# Designing a minibinder against a TetR family regulator

The target is a TetR family transcriptional regulator from Actinomycetes.

Target sequence: MAGPRERLIQSAIELMREYGVHATGLSDLLERSNTARGSIYQHFPAGKAELMEQATLEAGRIITAKIEQLTQALPAETVIDAFIDGWKRNLTDSSFAAGCPIMAAAQAAPDALAIREASAKVFADWSRVIGESIKSKGVDAATAASLGSFIVSSLEGAIIQCRSARSLQPLDDAKTGLMLLLRREDAD

Starting binder sequence: MTEKERMKMLLKELKEPYKEKSGLERQLARAKAAGYGDDSAPVKSLNAQIAAVLDKAADVMDKI

All structures and outcomes here come from computation, and none has been measured experimentally.

## The face of helix 1

What does Tyr18→Trp do in the binder's first helix?

Prediction: The variant comes out far behind the starting design. Tyr18 lies against target Thr78, Asp81, Ala82 and Asp85 and hydrogen-bonds to Asp85. Tryptophan, larger and lacking the hydroxyl, gives no reliably modelled complex.

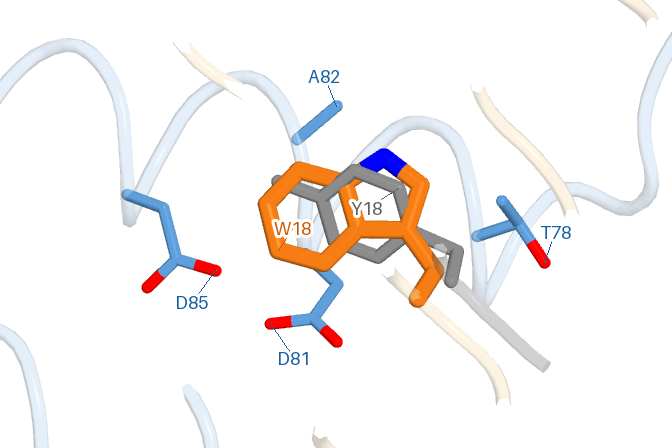
Tyr18→Trp, with the old side chain gray, the new one orange, and target Thr78, Asp81, Ala82 and Asp85 blue. Throughout, dashed lines are the polar contacts of just the one model drawn; the text follows the consensus of the predictions, so the two can differ.

How does Lys15→Ala fare, one turn away?

Prediction: Computed affinity is about the same. Alanine only grazes target Leu74, where lysine rested, and binder Met61 loses target Ala82. Neither contact appears essential, and lysine stays.

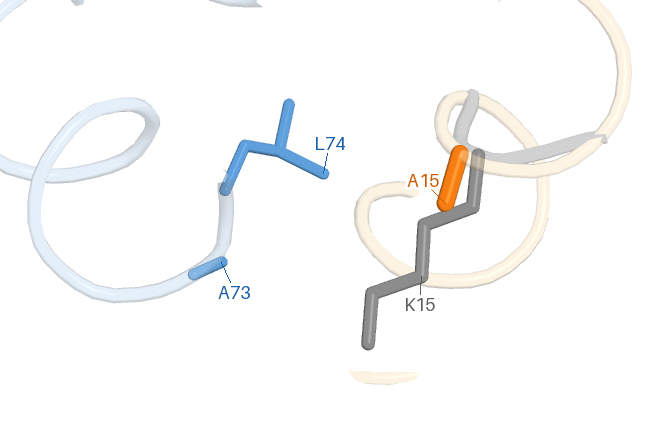
Lys15→Ala beside target Ala73 and Leu74.

What follows from Met7→Ser, earlier in the helix?

Prediction: Modelled affinity decreases. Methionine leans on target Gln69, which serine hardly reaches, so the longer side chain probably supplies useful packing.

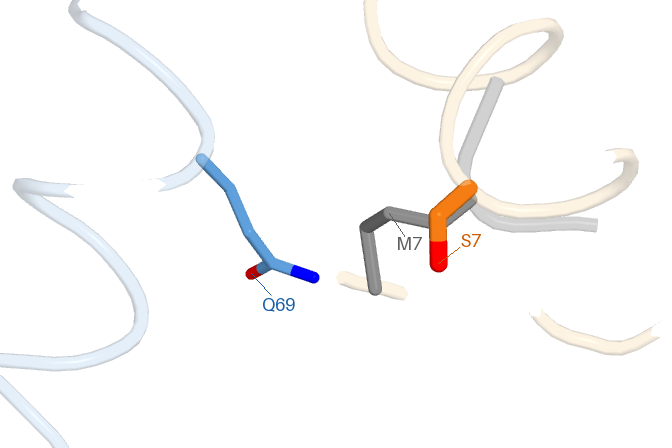
Met7→Ser beside target Gln69.

## The C-terminus and helix 2

How does Ile64→Glu affect the binder's tail?

Prediction: This variant falls behind. Isoleucine brushes target Lys66 and Leu70, whereas with glutamate the binder's placement is uncertain. A charge may be unwelcome beside that leucine.

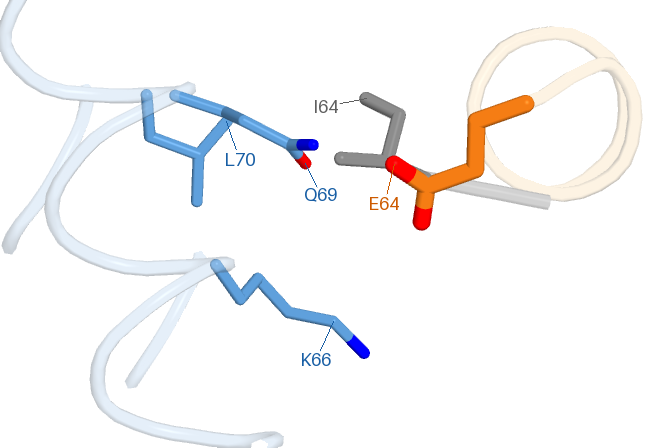
Ile64→Glu near target Lys66, Gln69 and Leu70.

What does Leu54→Val do in helix 2?

Prediction: Computed affinity increases, and Val54 is carried forward. Both side chains touch target Asp85, but binder Leu14 now meets target Leu74, and binder Lys21 presses against target Asp81. The smaller residue may let helix 1 settle closer.

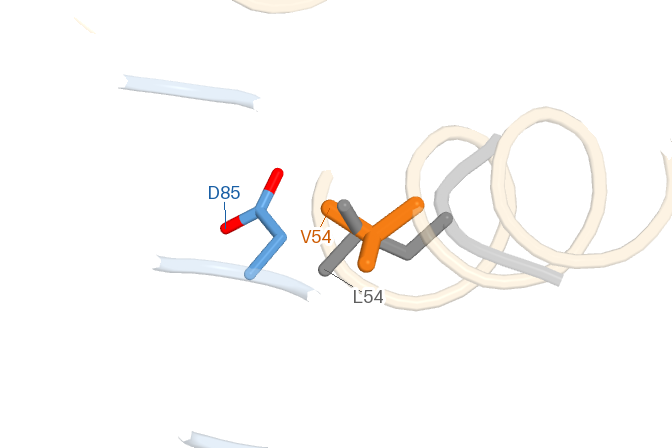
Leu54→Val beside target Asp85.

## Positions across both helices

What happens with Leu11→Gly in helix 1?

Prediction: It finishes level with the best design so far and is not kept. Leucine's packing against target Gln69, Leu70 and Ala73 largely disappears, and binder Met61 loses its backbone hydrogen bond to target Lys66. The contacts do not explain why this costs so little.

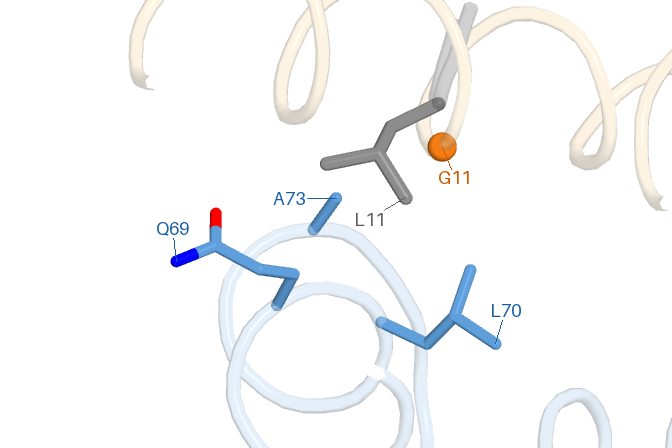
Leu11→Gly beside target Gln69, Leu70 and Ala73.

How does Tyr18→Asn compare?

Prediction: Modelled affinity decreases sharply. Asparagine scarcely reaches target Thr78, Asp81 and Asp85, and the hydrogen bond is gone. New contacts elsewhere, including binder Leu14 with target Ala82, apparently cannot replace the ring.

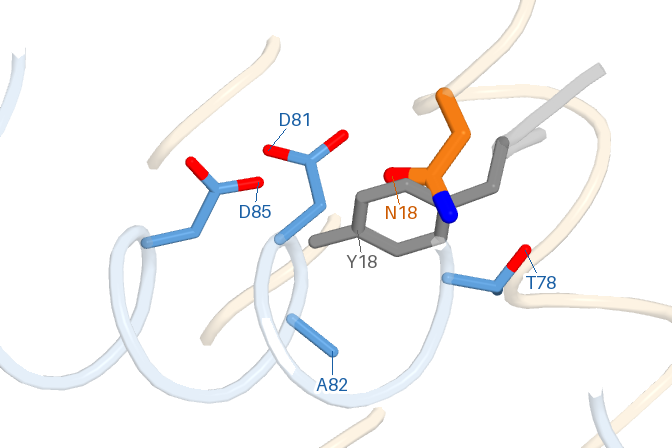
Tyr18→Asn among target Thr78, Asp81, Ala82 and Asp85.

What is the effect of Asp59→Glu in helix 2?

Prediction: Expected affinity is essentially unchanged, so aspartate stays. The replacement preserves the charge, and neither residue makes lasting contact with the target.

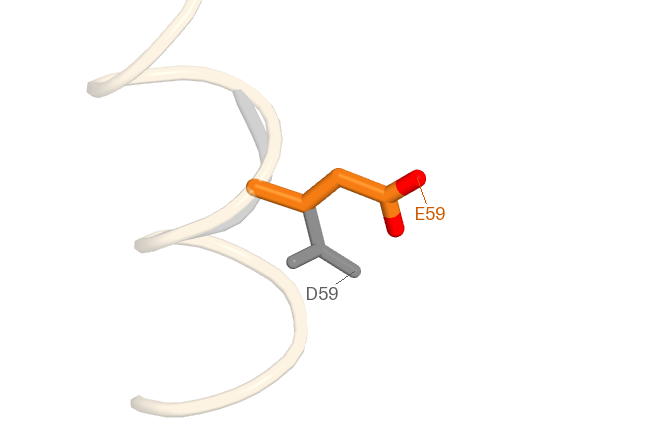
Asp59→Glu, with no target residue near enough to draw.

How do Leu11→Met/Val54→Met fare together?

Prediction: The pair comes out far behind. Leu11 sat against target Gln69, Leu70 and Ala73, and Val54 against target Asp85, but the methionine variant cannot be placed reliably. Neither replacement can be blamed individually.

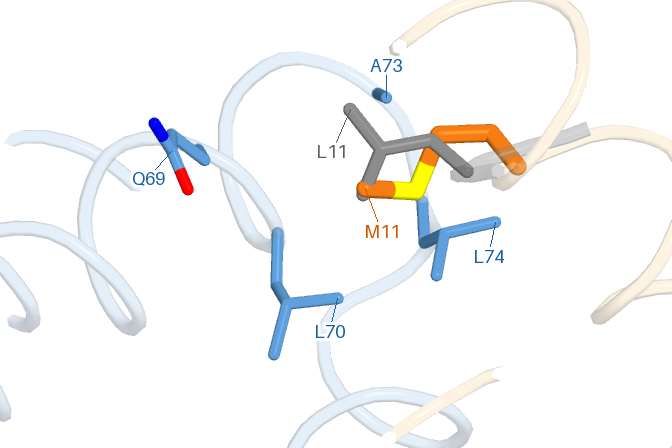
Leu11→Met beside target Gln69, Leu70, Ala73 and Leu74.

What about Tyr18→Lys/Met61→Phe, one in each helix?

Prediction: Computed affinity decreases greatly, and no dependable binding arrangement emerges. Met61 had nestled against target Leu70 and Ala82, its backbone hydrogen-bonded to target Lys66. Losing the tyrosine could be enough, though this variant cannot separate the effects.

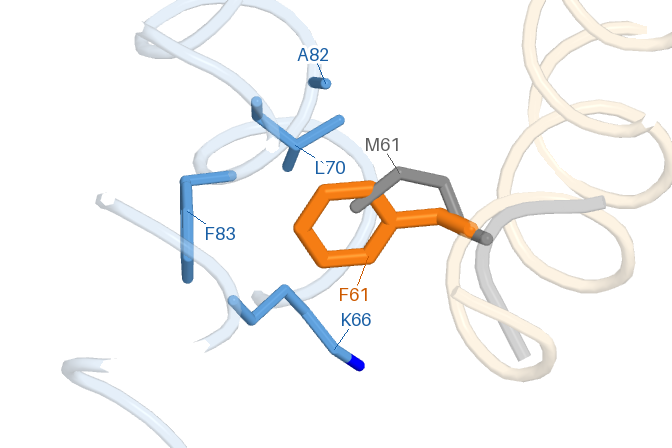
Met61→Phe among target Lys66, Leu70, Ala82 and Phe83.

What does Asp59→Pro do in helix 2?

Prediction: It comes out ahead, and Pro59 joins Val54 in the best design so far. Position 59 still has no stable target contact, but binder Met61 gains target Phe83, binder Ile64 moves from target Lys66 to Leu70, and binder Leu14 loses target Leu74. Proline often distorts helices and may here reposition the end of helix 2.

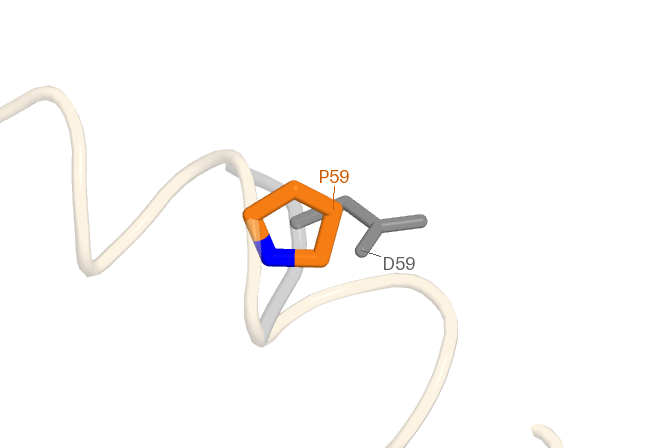
Asp59→Pro, with no target residue close enough to show.

## Around target Asp85 and Gln69

How does Tyr18→Lys fare alone?

Prediction: Modelled affinity decreases steeply. Lysine trades the tyrosine's contacts for a hydrogen bond to target Thr78, and the binder shifts, its Leu11 leaving target Gln69 and Leu70. Even near the target's aspartates, positive charge seems no substitute for the ring.

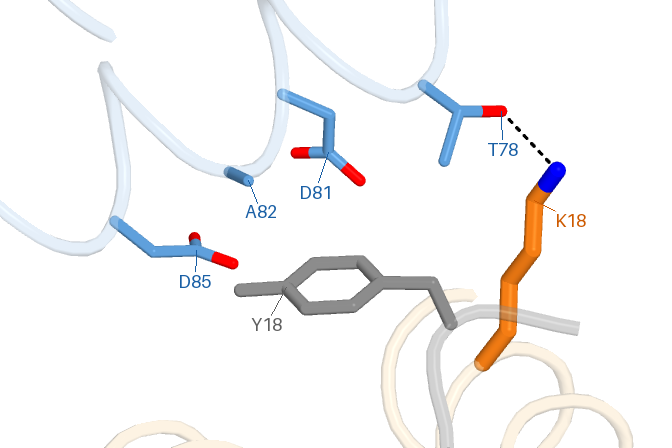
Tyr18→Lys among target Thr78, Asp81, Ala82 and Asp85.

What does Tyr18→Trp give with Val54 and Pro59 present?

Prediction: It again lands far behind, without a trustworthy model of the complex. Together with asparagine and lysine, this suggests that the site around target Asp85 favors tyrosine's particular size and hydroxyl.

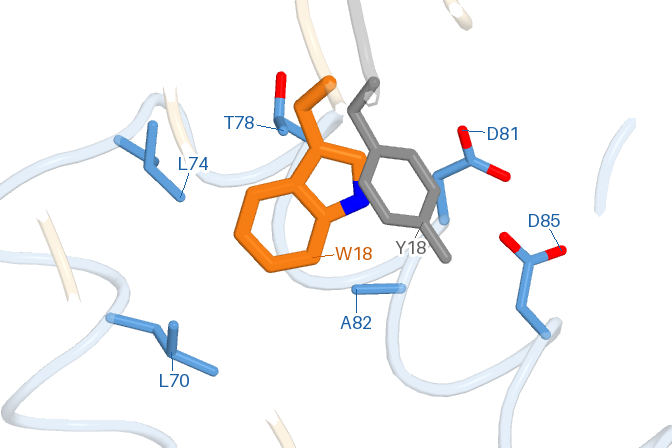
Tyr18→Trp with target Leu70, Leu74, Thr78, Asp81, Ala82 and Asp85.

What results from Met7→Glu/Val54→Ser?

Prediction: Expected affinity decreases markedly. Packing gives way to hydrogen bonds, from Glu7 to target Gln69 and from Ser54 to target Asp85, while binder Ile64 loses target Leu70. These bonds may not repay the cost of stripping water from polar groups, although each replacement's share is unknown.

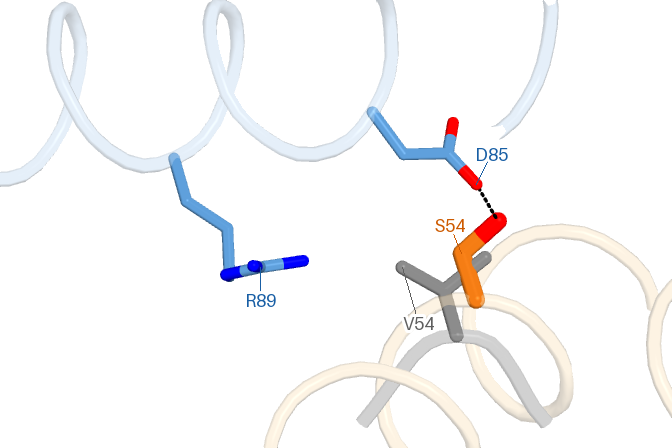
Val54→Ser beside target Asp85 and Arg89.

## The nonpolar patch and the charged edge

How do Leu11→Val/Lys15→Gly fare in helix 1?

Prediction: Computed affinity increases, and both are carried forward. Val11 only skims target Ala73 and Leu74, and Gly15 hardly meets Leu74. However, binder Met7 moves from target Gln69 to Ala73, binder Leu10 gains target Ala73, and binder Leu14 regains target Leu74. Jointly, the smaller residues may make room for their nonpolar neighbors.

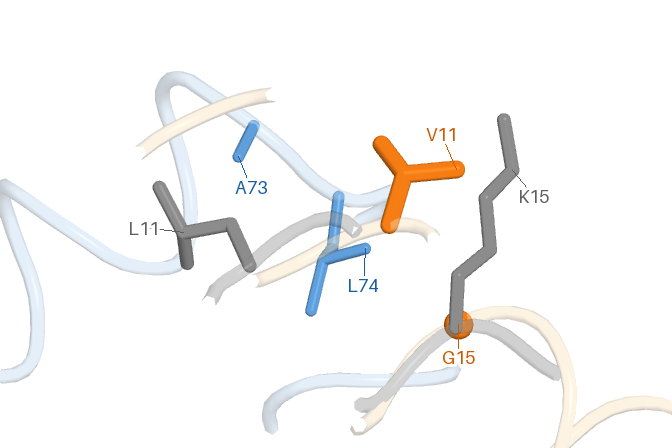
Leu11→Val/Lys15→Gly near target Ala73 and Leu74, with the old binder overlaid on the new pose.

What does Ile64→Val do at the tail?

Prediction: The variant roughly ties, and isoleucine stays. Valine keeps contact with target Lys66 and Leu70 and adds Gln69, so either branched nonpolar residue seems to serve.

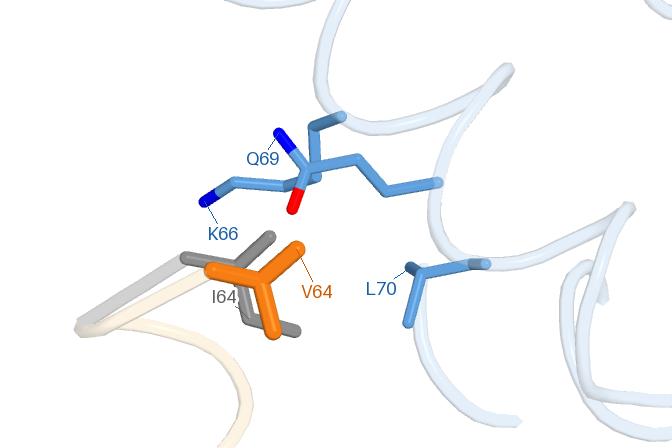
Ile64→Val beside target Lys66, Gln69 and Leu70.

What follows from Leu10→Ala/Met61→Tyr?

Prediction: This pair comes out behind. Alanine gives up leucine's contacts with target Leu70 and Ala73, while tyrosine retains methionine's contacts and adds packing against target Lys66 and Phe83. The loss may outweigh the gain, or the ring may fit poorly; neither replacement is tested alone.

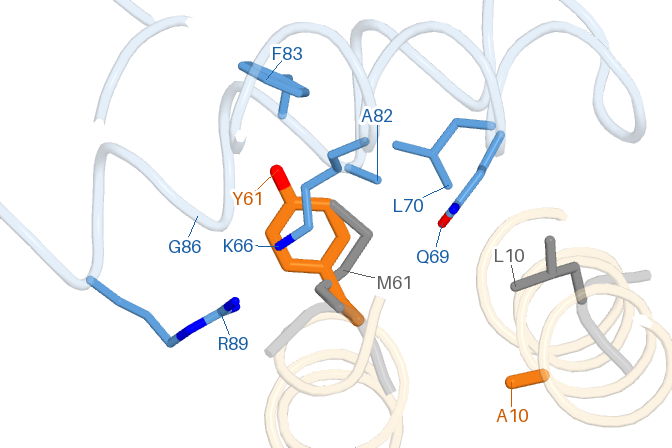
Leu10→Ala/Met61→Tyr with target residues including Lys66, Leu70, Ala82 and Phe83.

How does Glu25→Tyr fare, farther along helix 1?

Prediction: Modelled affinity decreases by a wide margin. Glutamate forms a salt bridge with target Lys175, which tyrosine merely brushes, and binder Met7 and Leu10 both lose target Ala73. The bridge seems to outweigh any repulsion from nearby target Asp81.

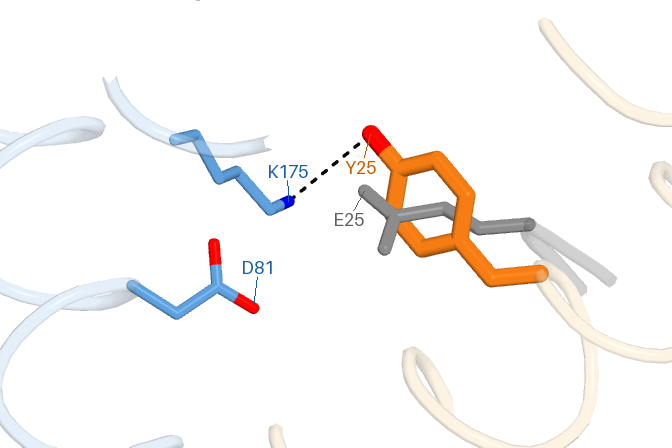
Glu25→Tyr beside target Asp81 and Lys175.

## The whole interface

The best design overall carries Leu11→Val/Lys15→Gly/Leu54→Val/Asp59→Pro. It comes out far ahead of the start in the prediction, with a confidently modelled interface.

Final sequence: MTEKERMKMLVKELGEPYKEKSGLERQLARAKAAGYGDDSAPVKSLNAQIAAVVDKAAPVMDKI

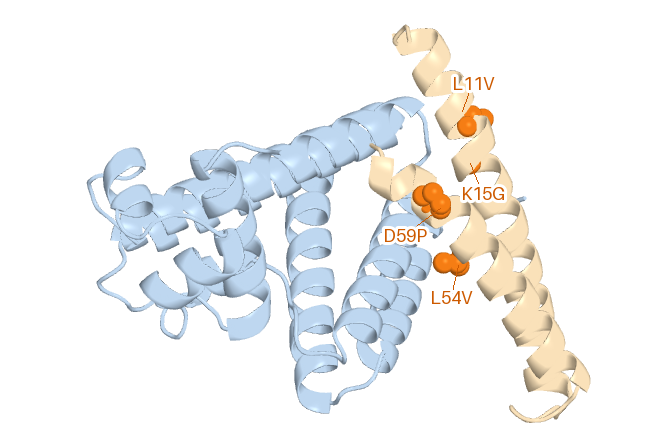
The final complex, with the target pale blue, the binder pale orange, and side chains that differ from the start as orange spheres.

The predictions favor tyrosine at binder position 18, lying across target Thr78, Asp81, Ala82 and Asp85 and hydrogen-bonding to Asp85. Salt bridges flank it: binder Glu25 with target Lys175, binder Lys21 with target Asp81 and Asp85, and binder Asp62 with target Arg89. Of these charged binder residues, only Glu25 is tested by replacement.

Over the target's Leu70, Ala73 and Leu74 patch, the favored design places nonpolar Met7, Leu10, Leu14, Met61 and Ile64, with valine also tolerated at 64. The predictions further favor smaller residues at binder positions 11 and 15 together, compact valine at 54, and proline at the noncontacting position 59. They argue against tryptophan, asparagine or lysine at 18, tyrosine at 25, serine at 7 and glutamate at 64, and against trading the packing at both 7 and 54 for hydrogen bonds.